Editing a nanobody against a Lactococcus Spx-like protein

The target was an Spx-like protein from Lactococcus: MKMIKIYQKSSSNQSAECVTSWFKKRNIPYVVISKTSLCKEDIVRVLELSNKGFEEIIVSESKAPKLYSELRSSCDMDQISTEQMIQFILKNQQLLRSPITFDDRRLLIGYNNEDIRTFIPWRLR

The starting nanobody was: QVQLQESGGGLVQPGGSLRLSCAASGFTFSSYDMSWVRQAPGEGREWVSYISGPTGYAYYARSVKGRFTIARDNVKNTLYLLMDSLKSDDTAVYYCARGPFSSSGSGFTKHWGQGTQVTVSS

The two are predicted to dock like this:
Amino acid sequence: MKMIKIYQKSSSNQSAECVTSWFKKRNIPYVVISKTSLCKEDIVRVLELSNKGFEEIIVSESKAPKLYSELRSSCDMDQISTEQMIQFILKNQQLLRSPITFDDRRLLIGYNNEDIRTFIPWRLR
Amino acid sequence: QVQLQESGGGLVQPGGSLRLSCAASGFTFSSYDMSWVRQAPGEGREWVSYISGPTGYAYYARSVKGRFTIARDNVKNTLYLLMDSLKSDDTAVYYCARGPFSSSGSGFTKHWGQGTQVTVSS
């Protein structure tokens, strides 16, 4: 069985609680990924599952102006590589949206009552 | 100035193959990440494939993984997308793009080509 992973920056975030409660209620197993356990491979998987890449998984500039300024001062945004961006995110996870729920096939950013249903195993449908 | 020119699109039957090309000029091609992005009629842009400049490592959207291959020729300054097992859902304008792993330029600088039409129909 492919394990569902839920990245969350804080367990007290309301959307993160909605996601974990939804899975608990339905006895669907998952693993929480914290800031300290998030790795490059997780970000790559999330990017591969996304439709829009980084813009889908990071917060807007208005929500993290200091981090965007720091990023611009440390490298040219015109020339930043995906590898550089992943490393910057790993060091500055306030840039990353939360929660992010994913497995080998599916991705959900935040909480959406309709979209989260795609994680129901077919035996429970 | 940065210029990206796509070519190689066309009409093809389901199950067919195409090779897209993107001629790049005005920058040090080998140093930049490159990607293919597509836009179907009435839809937003979605990323298709991405290749790192420094490492050459390739990434694919789930919808195309196993069917499409991205490649770059740093001598000819050309990006390629080899498309196999084409489906009607692959019908879109395909854009060559320079910049980080993103389907748009929101929050990041990104340079685009003019696009090339791919139509998959029986």

All structures and binding effects here were computed, and none has been tested by experiment.

Round 1. The nanobody received S52N in CDR2 and S102R in CDR3. Ser52 had only grazed target Glu83, while Ser102 had hydrogen-bonded to target Glu55. Computed binding went down, and the starting design remained the current lead. The variant could not be placed reliably, so the cause was unclear, though putting an arginine near a glutamate was not enough to carry this pair.

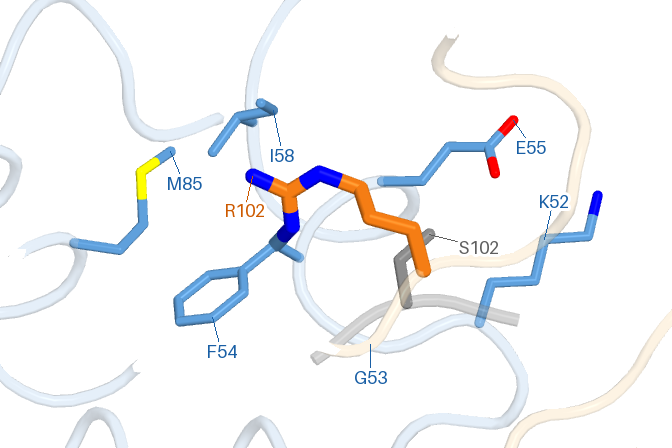
Binder edit S102R, with the old side chain in gray, the new one in orange, and target residues including Phe54, Glu55 and Ile58 in blue. Dashes in these pictures mark polar contacts in a single prediction; the text follows the consensus of the predictions, so the two can differ.

Round 2. D33W in CDR1 was paired with R98K in CDR3. Asp33 had rested against target Ser81 and hydrogen-bonded to target Thr82, close to the like charge of target Glu83. Arg98 had formed a salt bridge with target Asp78. The pair was predicted to destabilize the complex, and no trustworthy pose emerged. Tryptophan cannot accept hydrogen bonds as aspartate does, and lysine lacks arginine's forked tip, so either edit could have been responsible.

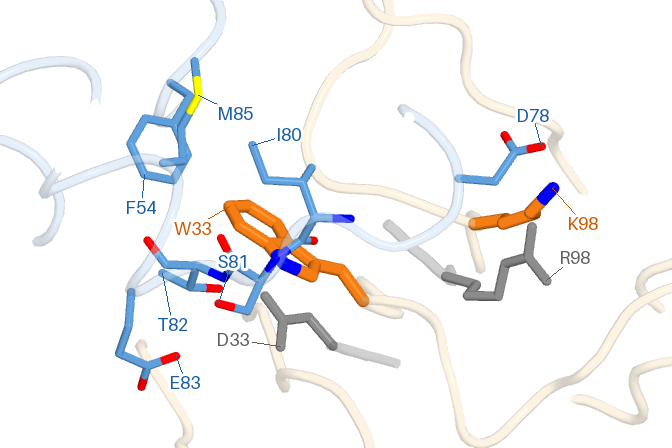
Binder edits D33W and R98K near target Asp78, Ser81, Thr82 and Glu83.

Round 3. D33G came with two CDR3 edits, G105I and F108V. Asp33 had bonded to target Thr82, Gly105 had brushed target Glu55, and Phe108 had lain against the target's Ile58, Met77 and Met85. Computed binding fell, with the new contacts left uncertain. Plausible costs included lost hydrogen bonds at 33, a less flexible loop at 105 and less hydrophobic cover at 108.

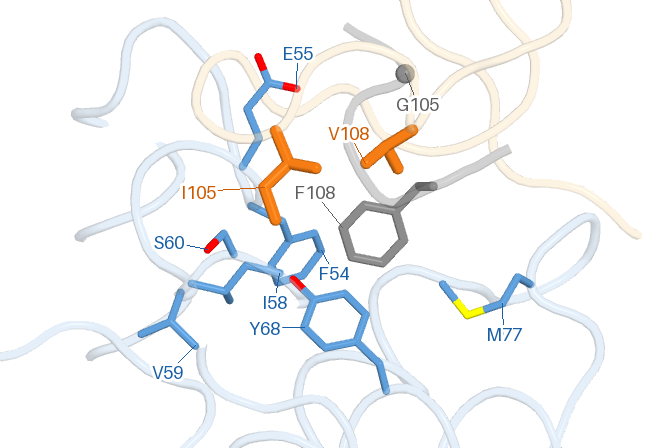
Binder edits F108V and G105I, overlaid on the earlier design's pose, near target Glu55, Ile58 and Met77.

Round 4. D33L and G107E replaced the aspartate bonded to target Thr82 and a CDR3 glycine at the edge of target Met77. The result was lower computed binding, without a dependable structure. Leucine is roughly aspartate's shape but cannot make its side-chain hydrogen bonds. Those bonds may have mattered more than relieving repulsion from target Glu83, although Asp33 had not been edited alone.

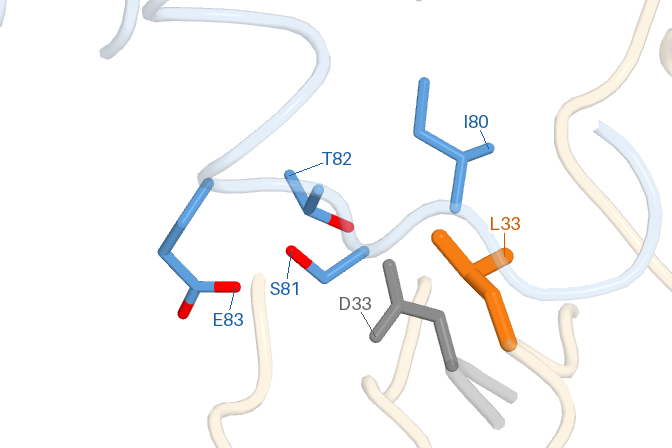
Binder edit D33L beside target Ile80, Ser81, Thr82 and Glu83.

Round 5. Both S52H and Y59R lay in CDR2, where Ser52 had scarcely reached target Glu83 and Tyr59 had leaned on target Val44 and Glu48. Together they were predicted to destabilize the complex. The pose was too uncertain to explain why, though arginine may have covered the valine less well than an aromatic ring.

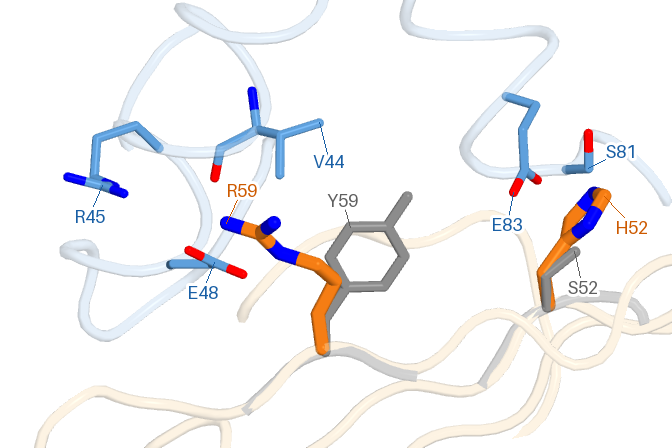
Binder edits Y59R and S52H, overlaid on the earlier design's pose, near target Val44, Glu48 and Glu83.

Round 6. S31D in CDR1 accompanied F108Y. Ser31 had made no lasting target contact, and Phe108 had touched the target's Ile58, Met77 and Met85. Computed binding rose sharply, and this variant became the current lead. Asp31 also lacked a steady partner, while Tyr108 sat against target Glu55 and Met77. Binder Tyr32 gained contact with target Asp78 and framework Trp47 with target Leu47, though binder Phe101 lost some packing. Tyrosine probably suited a border between greasy and charged surface, but an indirect contribution from Asp31 remained possible.

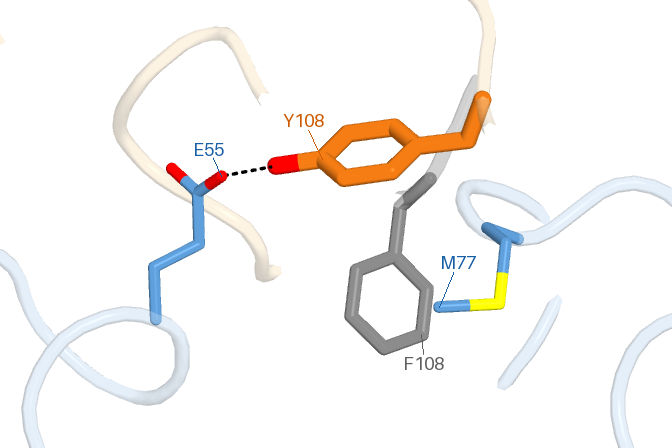
Binder edit F108Y by target Glu55 and Met77, with the old binder overlaid on the new pose.

Round 7. Y32D in CDR1 was combined with T109Y in CDR3. Tyr32 had covered target Asp78 and Gln79 and hydrogen-bonded to the latter, while Thr109 had just reached that same Asp78. A large destabilization was predicted, and the variant had no reliable placement. Trading a ring for a negative charge beside a target aspartate was a likely cost, as was added bulk at 109.

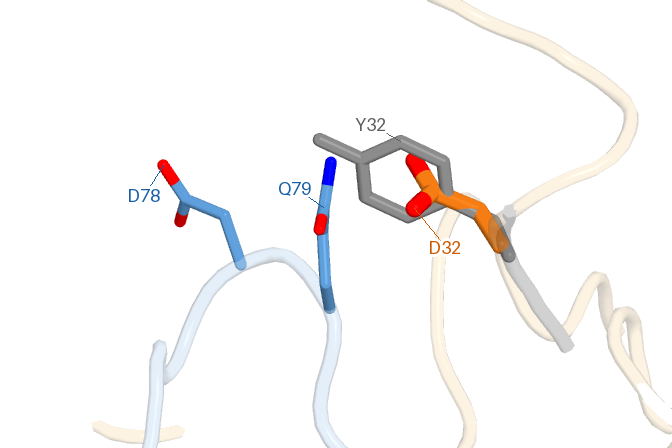
Binder edit Y32D next to target Asp78 and Gln79.

Round 8. CDR3 took R98Y and F101K. Arg98 had paired with target Asp78, and Phe101 had nestled among the target's Phe54, Met77 and Met85. Computed binding dropped steeply. No new contacts could be trusted, but both edits looked chemically costly: one removed a salt bridge's positive partner, and the other offered a charge to a hydrophobic patch.

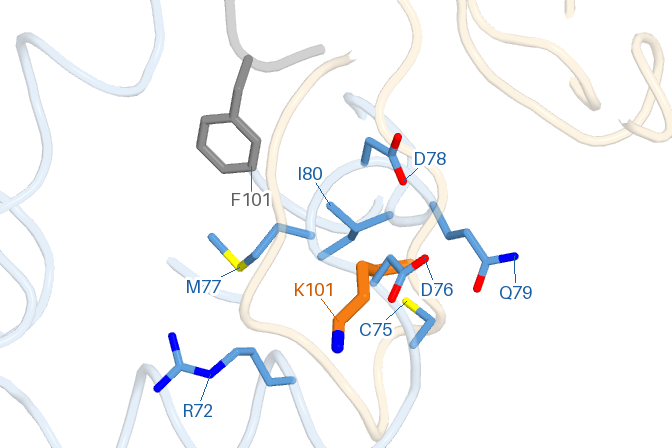
Binder edit F101K, overlaid on the earlier design's pose, near target Met77, Asp78 and Ile80.

Round 9. P54S in CDR2 joined S102Y and the reversion Y108F. Binder Pro54 had lacked a steady partner, Ser102 had bonded to the backbone of target Lys52, and Tyr108 had touched target Glu55 and Met77. The trio was predicted to destabilize the complex greatly. Tyr102 met target Phe54, Phe108 lay against target Tyr68, Leu71 and Met77, and binder Trp47 lost its hold on target Leu47. This fitted a useful role for the Tyr108 hydroxyl, without isolating it.

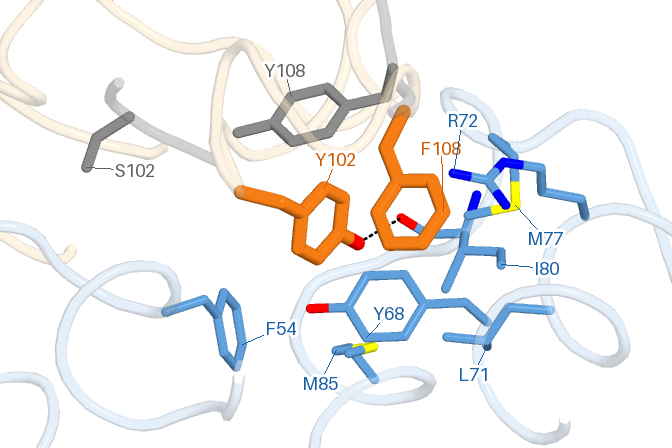
Binder edits Y108F and S102Y among target Phe54, Tyr68, Leu71 and Met77.

Round 10. R98H and T109H changed two residues facing target Asp78, the first through a salt bridge and the second through a glancing contact. Computed binding went far down, and the pose was unresolved. Histidine is shorter than arginine and mostly neutral, so it probably could not maintain the bridge.

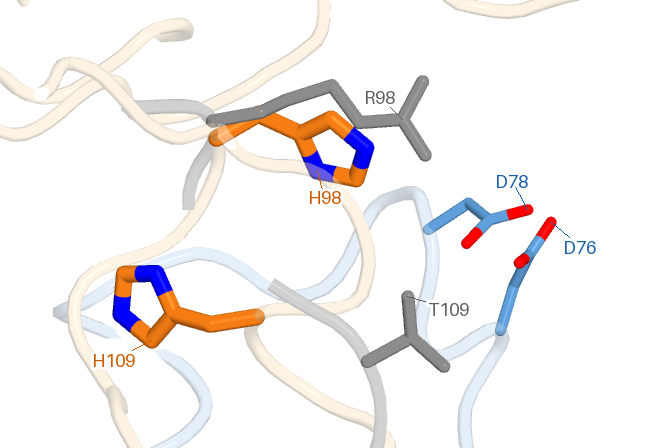
Binder edits R98H and T109H near target Asp76 and Asp78.

Round 11. P100I and S102F were made in CDR3. Pro100 had contacted the target's Phe54, Ile80 and Thr82, and Ser102 had bonded to the backbone of target Lys52. The edits were predicted to stabilize the complex, and both entered the current lead. Ile100 pressed against target Phe54 and Met85, Phe102 bonded through its backbone to target Glu55, and framework Tyr60 gained a backbone bond to target Glu48. Isoleucine may have fitted the hydrophobic patch better, though its effect could not be separated from that of Phe102.

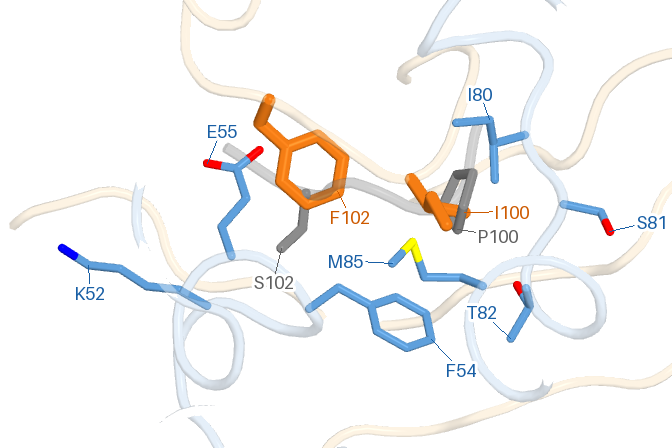
Binder edits P100I and S102F with target Phe54, Glu55, Ile80 and Met85.

Round 12. Y59N was tried with S103Y in CDR3. Tyr59 had rested on target Val44 and Thr82, and Ser103 had held target Glu55 through both backbone and side chain. Computed binding fell heavily, with no credible pose to inspect. Asparagine may have been too small to replace the ring, and tyrosine too bulky to reproduce serine's close bonds.

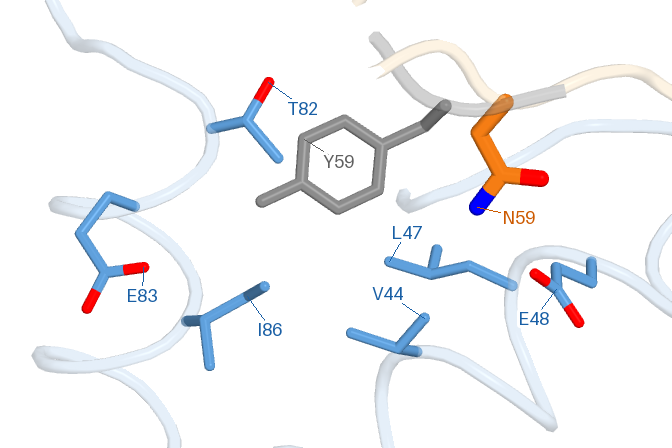
Binder edit Y59N near target Val44, Leu47, Glu48 and Thr82.

Round 13. Y59H and R98Q altered the ring lying on target Val44 and Thr82 and the arginine bridging to target Asp78. The complex was predicted to be much less stable. His59 kept both contacts and added target Leu47, whereas Gln98 had no steady partner, and binder Tyr60 lost its bond to target Glu48. The missing salt bridge was the likelier cause, consistent with the earlier Arg98 replacements, but His59 could have contributed.

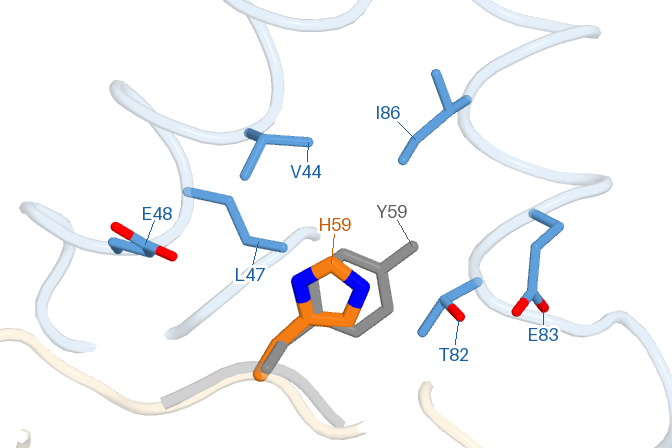
Binder edit Y59H beside target Val44, Leu47 and Thr82.

Round 14. Y50L in CDR2 came with S103R and K110N in CDR3. Tyr50 had touched target Leu47 and Phe54 and bonded to the latter's backbone, Ser103 had bonded to target Glu55, and Lys110 had made no persistent contact. Computed binding went up, and all three edits passed into the current lead. Arg103 formed a salt bridge with target Glu55, Leu50 only skimmed target Thr82, and Asn110 stayed unengaged. Binder Ser52 gained a hydrogen bond to target Glu83, and binder Pro54 met target Ser81. The charge pair and these CDR2 contacts may have outweighed the loss of tyrosine's interactions.

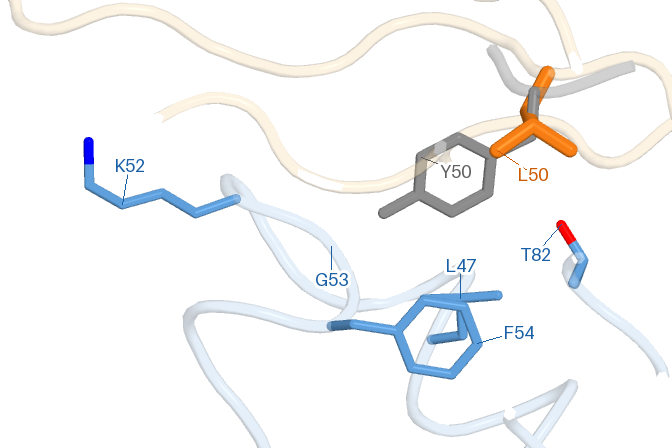
Binder edit Y50L with target Leu47, Phe54 and Thr82.

Round 15. I100F was paired with the reversion R103S. Ile100 had fitted against the target's Phe54, Ile80, Ser81 and Met85, and Arg103 had bridged to target Glu55. Computed binding declined sharply. Phe100 kept only target Phe54 and Ile80, Ser103 touched the glutamate without a charge pair, and binder Phe101 lost target Met77 and Met85. The larger ring may have displaced its neighbor, compounding the loss of the bridge.

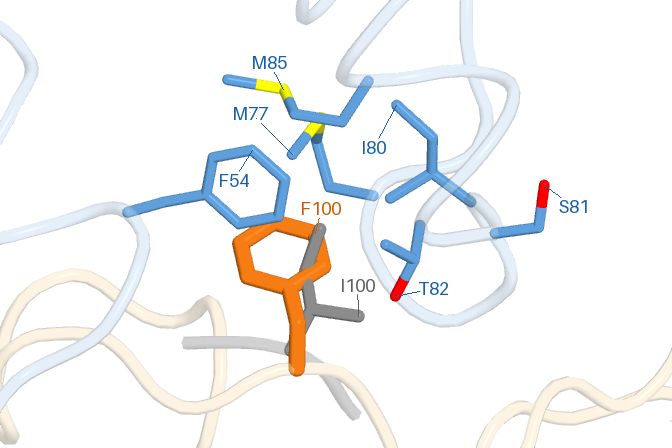
Binder edit I100F among target Phe54, Met77, Ile80 and Met85.

Round 16. D31N and S52R replaced an aspartate that had lightly touched target Gln79 and a serine hydrogen-bonded to target Glu83. They were predicted to destabilize the complex strongly. Arg52 bridged to that glutamate and touched target Thr82, but also approached the positive charge of target Lys40. The pose shifted, and binder Pro54 and Thr55 lost interactions with target Ser81 and Glu83, respectively. The new bridge may have cost more in repulsion and rearrangement than it returned, with Asn31's share unknown.

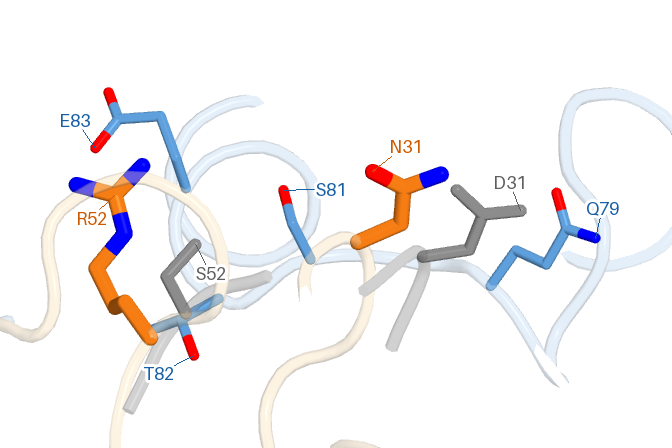
Binder edits S52R and D31N near target Gln79, Ser81, Thr82 and Glu83.

The best design was the one from round 14, carrying S31D, Y50L, P100I, S102F, S103R, F108Y and K110N. Its computed binding was far above the start's, and its interface was modeled with confidence.

Its sequence was: QVQLQESGGGLVQPGGSLRLSCAASGFTFSDYDMSWVRQAPGEGREWVSLISGPTGYAYYARSVKGRFTIARDNVKNTLYLLMDSLKSDDTAVYYCARGIFFRSGSGYTNHWGQGTQVTVSS

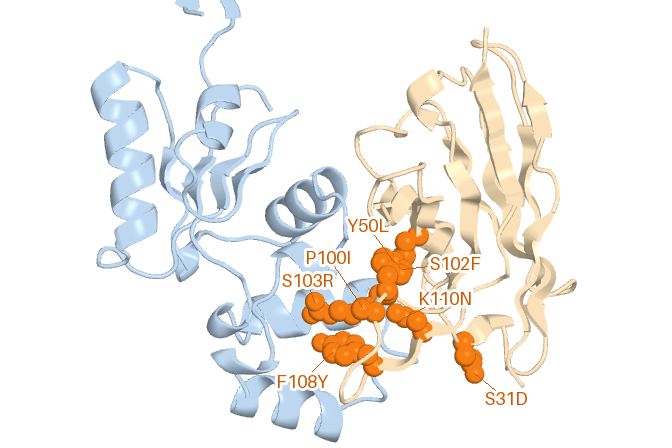
The whole final complex, with the target in pale blue, the binder in pale orange and side chains that differ from the start as orange spheres.

The predictions favored a binder that covered the target's hydrophobic patch of Phe54, Met77, Ile80 and Met85 with well-fitted side chains: branched Ile100, aromatic Phe101 and, at the rim, Tyr108. Around that patch they favored arginines at binder positions 98 and 103, paired with target Asp78 and Glu55. Along target Ser81 to Glu83, the preference was for small hydrogen-bonding residues, namely binder Asp33 and Ser52. Binder Tyr32 covered target Asp78 and Gln79, and binder Tyr59 covered target Val44 and Thr82. Framework Trp47, Arg62 and Lys65 extended the modeled interface around target Glu48 but were never edited.

The predictions argued against replacing binder Arg98 or Asp33, giving up the tyrosines at 32, 59 or 108, placing a charge at 101, enlarging 52, or putting a phenyl ring at 100. Because every round combined edits, these preferences remain inferences, best supported where different replacements agreed, as they did at 33, 52, 59 and 98.